The target is a cysteine-rich CPCC domain-containing protein from Bacillaceae. The binding site lies mostly on loops, where aromatic and aliphatic side chains sit among acidic ones, and the binder is a 123-residue nanobody (VHH).

Target sequence: MLKDVCDCEFTNSFKLEADFVADPIWCNICGWNLDIDDFPLTDNLKDELYQWTKQYKKIPINEHNEIGQNLTGKVQEELGTEYRIILIPDK

Starting nanobody: QVQLQESGGGLVQAGGSLRLSCTTSGRTFAIALISWFRQAPGEEREFVGAINLLDDGLYYADSVKGRFTISRDNAKNTFYLQMNSLKTEDTAVYYCAALVRSPRNPKQYRRYWGQGTQVTVSS

Here is the predicted structure of the unmutated complex.
């Protein structure tokens, strides 16, 4: 069970969103960026997420969003059904 | 913790220029990124450009590259968006946003938004 990753009392709703600085997972309740190392994700998925963030604004938007959607699915699968993660696509 | 106020919007004819300002207050030393976004009626917010304060990197959307320039005045805690060669499709509410580092965890950030300033480009 994920606890204390965020200042929210209990959060089970996250968003995947890239930018130029922060880790790609954010609390969908309070908006805080969350430390990806606090999530119970495999090292391989964490590496894919970091690479995806590094590609932000360096590859075509549609390609970046497609990769992001696939990664959102992988994160959802590793976290389980008690948590929800959604992609916030680049525009 | 951080407040942003945009100003400098208005009505301008196509081909003209306008400079927007984003004045920051509060924990300004903790700002890691200043971004500009815009939103036209009935559309989602879109990225315009950003300055990464950690490495001074500048980024622009393809639609504004070569026409818009981001700069800063550290003494005034103010960031500028210089908009040249304006087109009617640049009409939107322009927002600045700050990505601000947590005081307790340097790996955590929060985004703060200004209220926006209207830019209207007439033909």
């Amino acid at each position: 069970m994920l606890k204390d990753v965020c200042d929210c009392e209990f959060t089970n709703s996250f968003k995947l969103e890239a930018d130029f600085v922060a880790d790609p997972i954010w609390c969908n309740i309070c908006g805080w960026n969350l430390d990806i190392d606090d999530f119970p994700l495999t090292d391989n998925l964490k590496d894919e997420l970091y690479q995806w963030t590094k590609q932000y604004k360096k590859i075509p938007i549609n390609e970046h969003n497609e990769i992001g959607q696939n990664l959102t699915g992988k994160v959802q699968e590793e976290l389980g059904t008690e948590y929800r993660i959604i992609l916030i696509p680049d525009k | 913790q951080v407040q942003l106020q945009e100003s400098g919007g208005g009505l301008v004819q196509a081909g003209g220029s306008l400079r927007l300002s984003c004045t920051t207050s509060g924990r300004t030393f903790a700002i890691a990124l200043i971004s500009w976004f815009r939103q036209a009626p009935g559309e989602e917010r879109e990225f315009v450009g950003a300055i990464n304060l950690l490495d001074d990197g500048l980024y622009y959307a393809d639609s504004v590259k070569g026409r818009f320039t981001i700069s800063r005045d550290n003494a005034k805690n103010t960031f500028y968006l210089q908009m040249n060669s304006l087109k009617t499709e640049d009409t939107a509410v322009y927002y600045c946003a700050a990505l601000v580092r947590s005081p307790r965890n340097p790996k955590q950030y929060r985004r703060y938004w200004g209220q926006g300033t209207q830019v209207t480009v007439s033909s």

All structures and binding effects here are computed, not measured at the bench. Numbering is sequential along each chain and follows no antibody scheme. Every edit is in the binder, and each mutant is built on and compared with the incumbent, the best design so far.

## Mutant 1: K107R

K107, in CDR3, lies against target D35 and forms a salt bridge with D37. Here's the takeaway for K107R: predicted binding holds steady. Arginine pairs with both aspartates, but lysine probably already supplies whatever a positive charge offers here. The starting design remains the incumbent.

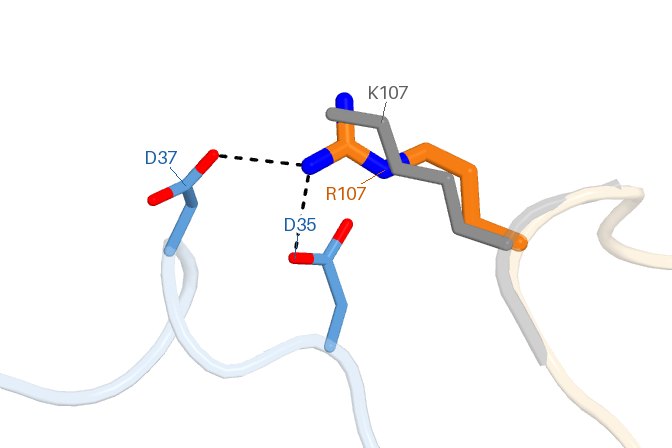
K107R, with the old side chain in gray, the new one in orange, and target D35 and D37 in blue. The close-ups each come from a single predicted structure, whose polar contacts are dashed; a bond that most other predictions lack is treated as absent in the text.

## Mutant 2: A50Y/Y59F/Y109A

A50 and Y59, in CDR2, both touch target F20. Y109, in CDR3, contacts target V21, A22 and N33 and shares a backbone hydrogen bond with N33. Predicted outcome: a large loss of affinity. No reliable bound structure emerges. Crowding at position 50 or removing the ring at 109 could be responsible, but the edits can't be separated.

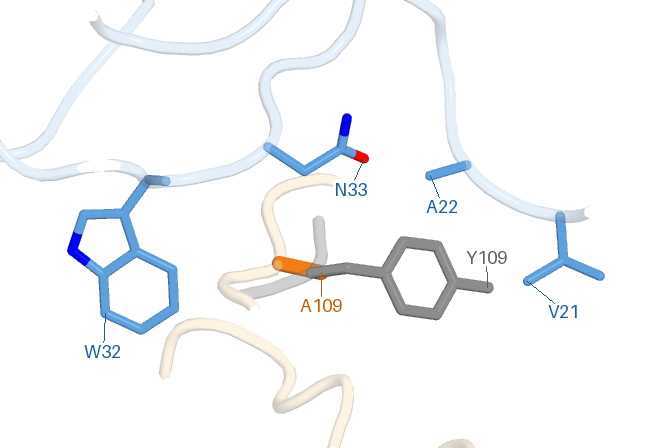
Y109A with target V21, A22, W32 and N33.

## Mutant 3: Y59W

This enlarges the CDR2 ring that rests on target F20. What Y59W does to modelled binding, relative to the incumbent, is essentially nothing. Tryptophan meets the same phenylalanine and finds no new partner, so its extra surface seems to go unused.

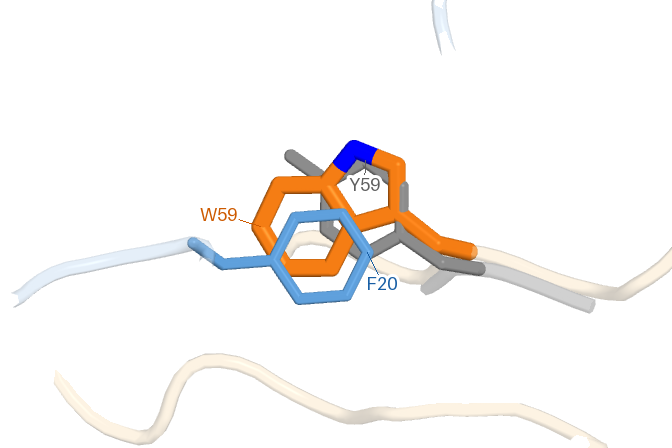
Y59W beside target F20.

## Mutant 4: R111D

R111, in CDR3, forms salt bridges with target E17 and D19 and leans on W26. When binding is computed for R111D, the result is a large loss relative to the incumbent. The binder can no longer be placed with confidence. The likely cause is charge reversal, which puts a carboxylate where two target carboxylates would repel it.

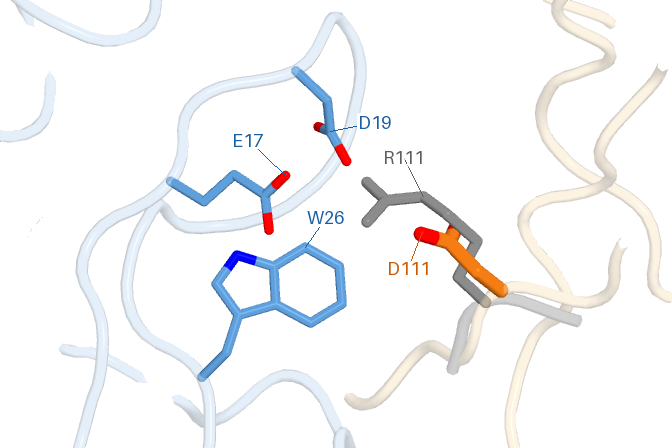
R111D with target E17, D19 and W26.

## Mutant 5: Y109F

This removes the hydroxyl from the CDR3 tyrosine touching target V21, A22 and N33. The takeaway for Y109F is that predicted binding stays level. Phenylalanine keeps those contacts and the backbone hydrogen bond to N33, which suggests the hydroxyl adds little.

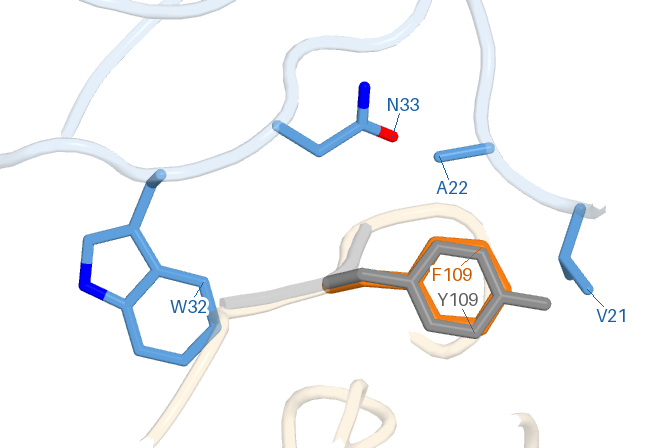
Y109F among target V21, A22, W32 and N33.

## Mutant 6: L33F

L33, in CDR1, sits against target F20 and V21. Predicted outcome for L33F: no real change in affinity. The ring keeps both partners. Elsewhere, binder F47 and Q108 gain hydrogen bonds to the target backbone at K91 and N33, while binder L99 trades target V21 and W26 for D19. These shifts may cancel out.

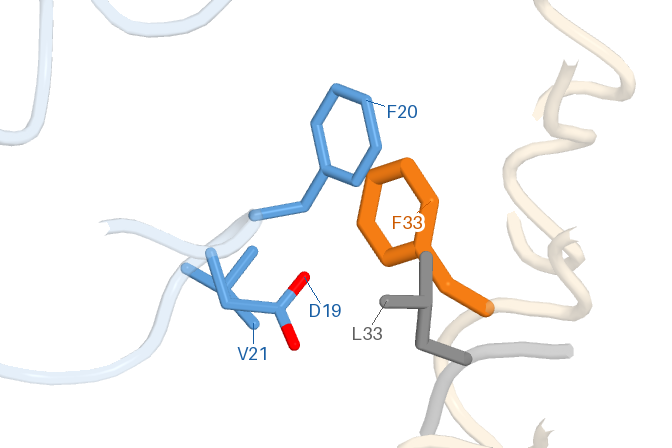
L33F with target D19, F20 and V21.

## Mutant 7: S102I/Y109T/R110Y

All three are in CDR3. S102 and R110 touch target W32, R110 also hydrogen bonds to the backbone of target C30, and Y109 covers target V21, A22 and N33. What this mutant does to expected binding is reduce it sharply, leaving no trustworthy pose. Like mutant 2, it removes the ring at 109, which is suggestive, but neither isolates that edit.

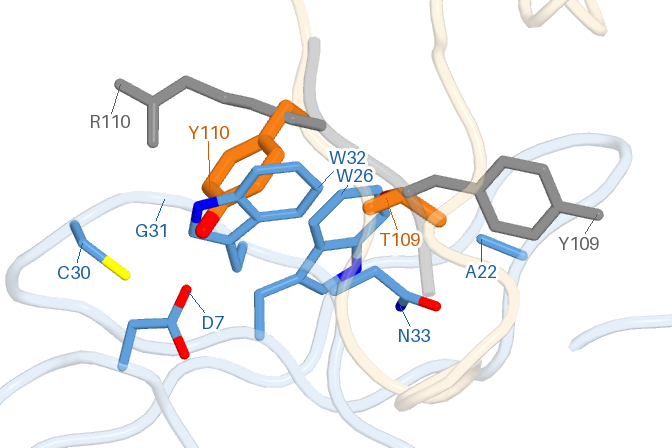
Y109T and R110Y overlaid on the incumbent's pose, with target residues including A22, C30, W32 and N33.

## Mutant 8: L33H

The CDR1 leucine against target F20 and V21 now becomes a polar ring. With binding modelled for L33H, the result is a gain over the incumbent. Histidine keeps both contacts and also touches and hydrogen bonds to target D19. Framework F47 gains a backbone hydrogen bond with target K91.

L33F also supplies a ring and that framework bond without a net benefit, so the hydrogen bond to D19 is the likelier explanation. L33H is carried forward.

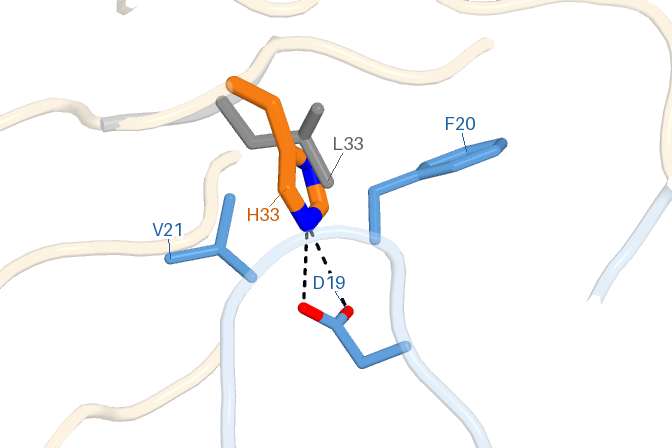
L33H with target D19, F20 and V21.

## Mutant 9: K107R

In the new incumbent, K107 forms salt bridges with target D35 and D37. Here's the takeaway for K107R on this background: computed binding is about the same. Arginine pairs only with D35, suggesting that the bridge to D37 is dispensable. The edit is not kept.

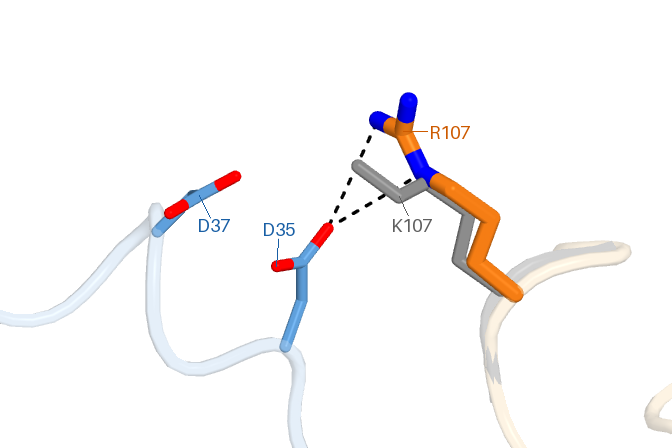
K107R near target D35 and D37.

## Mutant 10: Y59T

The CDR2 tyrosine on target F20 becomes a small, branched residue. Predicted outcome: affinity essentially unchanged. Threonine still reaches F20 and also touches target K57. With tryptophan tolerated too, position 59 appears fairly indifferent to size.

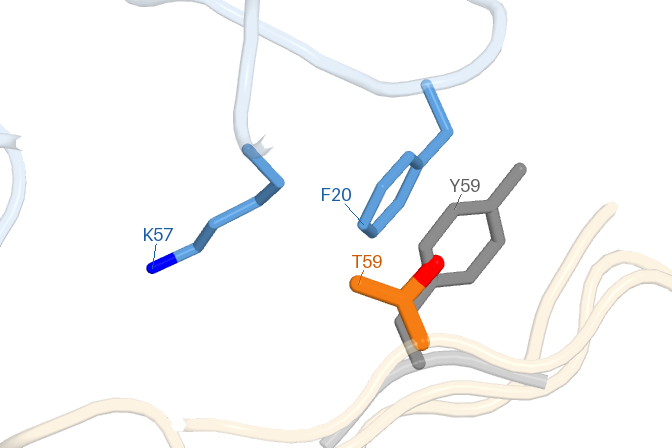
Y59T with target F20 and K57.

## Mutant 11: R104L

R104, in CDR3, makes a salt bridge with target D7. What R104L does to predicted binding is next to nothing. Leucine has no lasting contact with the target, so the bridge seems to be worth little, as is common for ion pairs that compete with water.

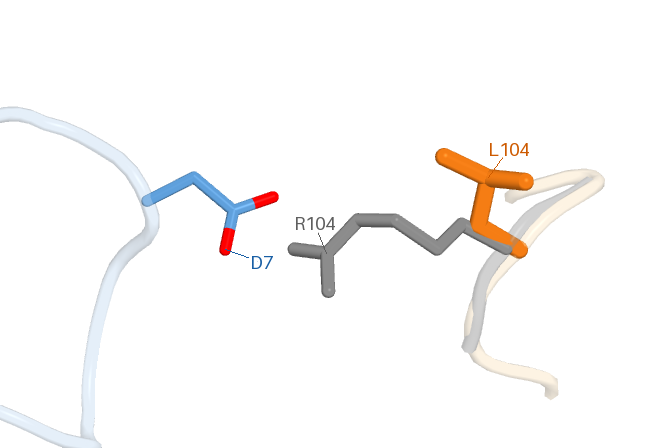
R104L and target D7.

## Mutant 12: L99T

L99, in CDR3, nestles against target V21, A22 and W26. Binding computed for L99T shows a loss relative to the incumbent. Threonine hydrogen bonds to target D19, and binder Y59 picks up target K57, but the leucine's nonpolar contacts are gone. A hydrogen bond apparently can't repay that lost packing, whereas L33H adds its bond with the packing intact.

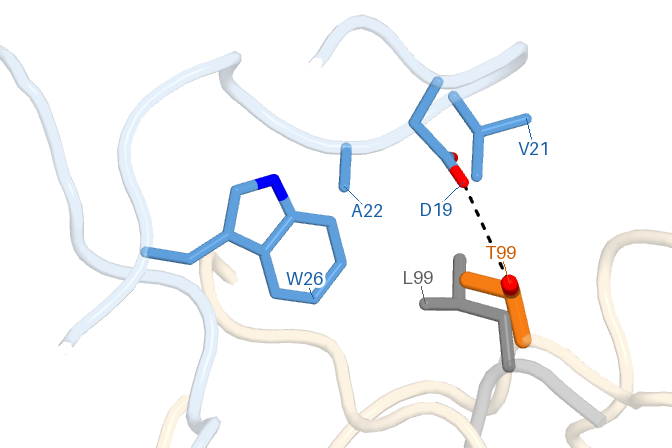
L99T with target D19, V21, A22 and W26.

## Mutant 13: R111L

The arginine that pairs with target E17 and D19 and lies on W26 becomes neutral and nonpolar. The takeaway for R111L: predicted binding deteriorates. Leucine makes no stable contact, and the backbone bond between binder F47 and target K91 disappears. The loss is milder than with aspartate, which fits removing an attraction without adding a repulsion.

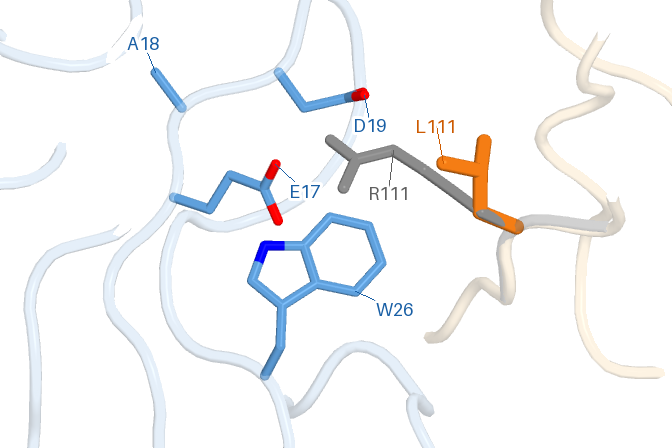
R111L with target E17, A18, D19 and W26.

## Mutant 14: L54Y/K107V/Y112I

L54, in CDR2, touches target V21. In CDR3, K107 pairs with target D35 and D37, while Y112 has no consistent partner. Predicted outcome: no appreciable change in affinity. Y54 stays on V21, V107 only grazes target N33 and D35, and I112 remains unengaged. Unless the edits offset one another, the charge at 107 is optional.

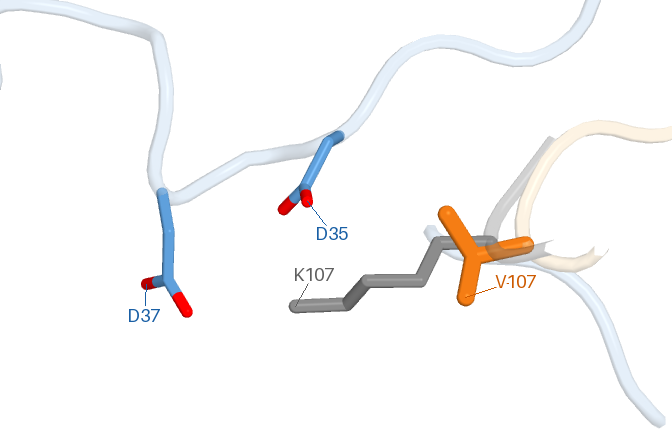
K107V near target D35 and D37.

## Mutant 15: L99D

This puts an acid in place of the leucine contacting target V21, A22 and W26. What L99D does to modelled binding is cut it severely. There is no dependable complex to inspect, but burying a charge in a nonpolar patch next to target D19 should be costly. Together with L99T, this suggests position 99 needs a hydrophobic side chain.

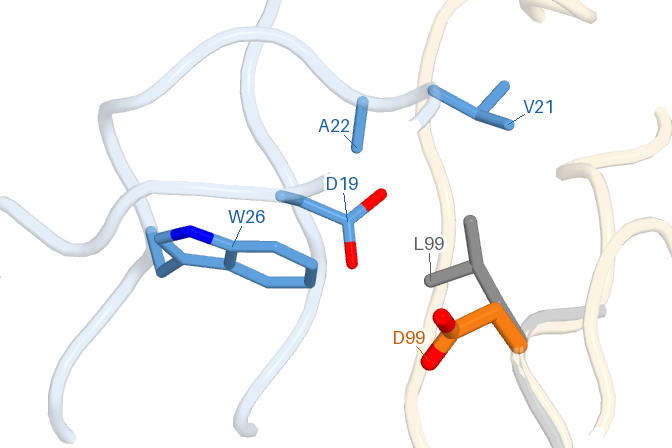
L99D overlaid on the incumbent's pose, with target D19, V21, A22 and W26.

## Mutant 16: R110H

R110 lies along target W32 and hydrogen bonds to the backbone of C30. For R110H, the binding prediction comes out at parity with the incumbent. Histidine gives up C30 but touches target G31 and W32 and hydrogen bonds to W32, plausibly an even trade. The incumbent still carries only L33H.

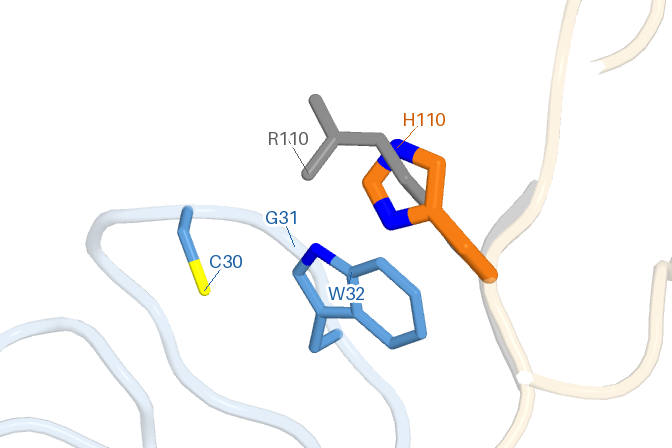
R110H with target C30, G31 and W32.

## Mutant 17: A50M/K107R/R110K

A50 touches target F20, K107 pairs with target D35 and D37, and R110 engages target C30 and W32. Here's the takeaway for this combination: predicted binding improves, and all three edits are carried forward.

M50 sits on F20, K110 preserves the arginine's contacts, and R107 merely brushes target N33 and D35. Binder Y59 now touches target K57 and hydrogen bonds to its backbone. Meanwhile, binder H33 loses its packing against target D19 and F20, and binder L54 leaves target V21.

Since K107R alone is neutral twice and R110K is conservative, it is tempting to think methionine fills the space by F20 better. No mutant isolates A50M, though, so the gain belongs to the set.

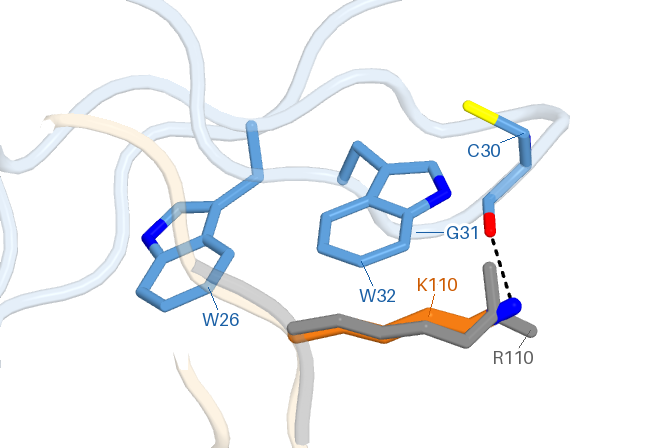
R110K with target W26, C30, G31 and W32.

## Mutant 18: V100Y

V100, in CDR3, only just reaches target W32. Predicted outcome for V100Y: a gain of affinity. Tyrosine settles against the tryptophan, binder Y109 adds packing and a hydrogen bond with target N33, and binder K110 gains contact with target G31. The larger ring probably covers surface that valine leaves open and may help seat the loop. V100Y joins the incumbent.

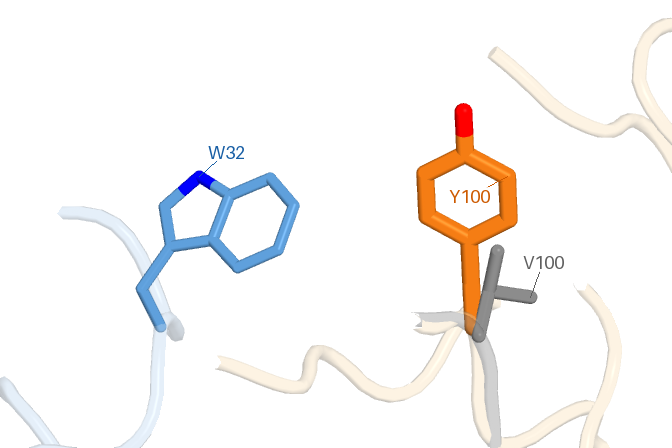
V100Y beside target W32.

## Mutant 19: R111Y

R111 now rests on target E17 and W26, forms salt bridges with E17 and D19, and hydrogen bonds to the backbone of A18. When binding is modelled for R111Y, the result is a loss relative to the incumbent.

Tyrosine keeps W26 and hydrogen bonds to D19 but cannot form salt bridges. Binder L99 also loses target D19 and A22, and binder Y109 loses a hydrogen bond to target N33. As with aspartate and leucine, the missing positive charge is the likely problem, and arginine stays.

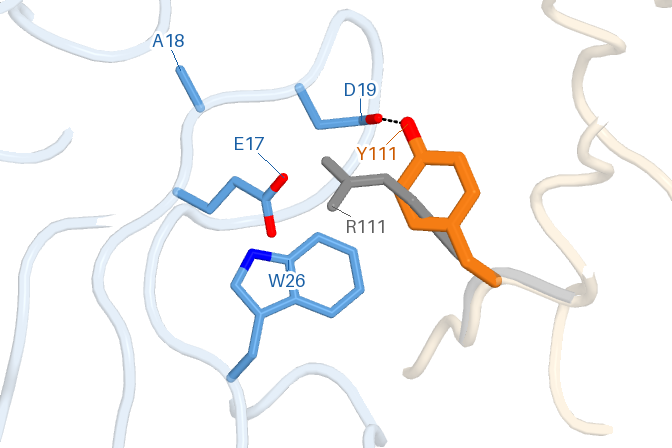
R111Y with target E17, A18, D19 and W26.

## The resulting design and what the target wants

The best design carries L33H/A50M/V100Y/K107R/R110K. It is predicted to bind far better than the starting nanobody, and its interface is modelled with confidence.

Final sequence: QVQLQESGGGLVQAGGSLRLSCTTSGRTFAIAHISWFRQAPGEEREFVGMINLLDDGLYYADSVKGRFTISRDNAKNTFYLQMNSLKTEDTAVYYCAALYRSPRNPRQYKRYWGQGTQVTVSS

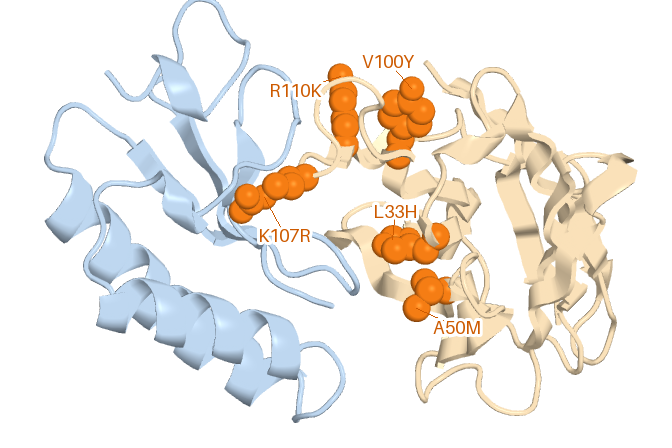
The whole final complex, with the target in pale blue, the binder in pale orange, and side chains that differ from the start as orange spheres.

The predictions favor an interface carried mainly by CDR3. The clearest preferences are arginine at binder position 111, facing target E17, D19 and W26, and a hydrophobic residue such as leucine at 99, against target V21, A22 and W26. They also favor tyrosine at 100 to cover target W32, and histidine at 33 in CDR1 to hydrogen bond with target D19 while touching V21. Either tyrosine or phenylalanine serves at 109, where the backbone pairs with target N33.

Binder F47, M50 and Y59 gather around target F20, though methionine is supported only as part of a combined edit. Binder positions 59, 104, 107 and 110 each accept some substitution, and the salt bridges to target D7 and D37 seem to add little predicted affinity.

The predictions argue against acids at 99 or 111, against neutral replacements for R111, and against exchanging the packing at 99 for a hydrogen bond. More tentatively, they argue against removing the ring at 109.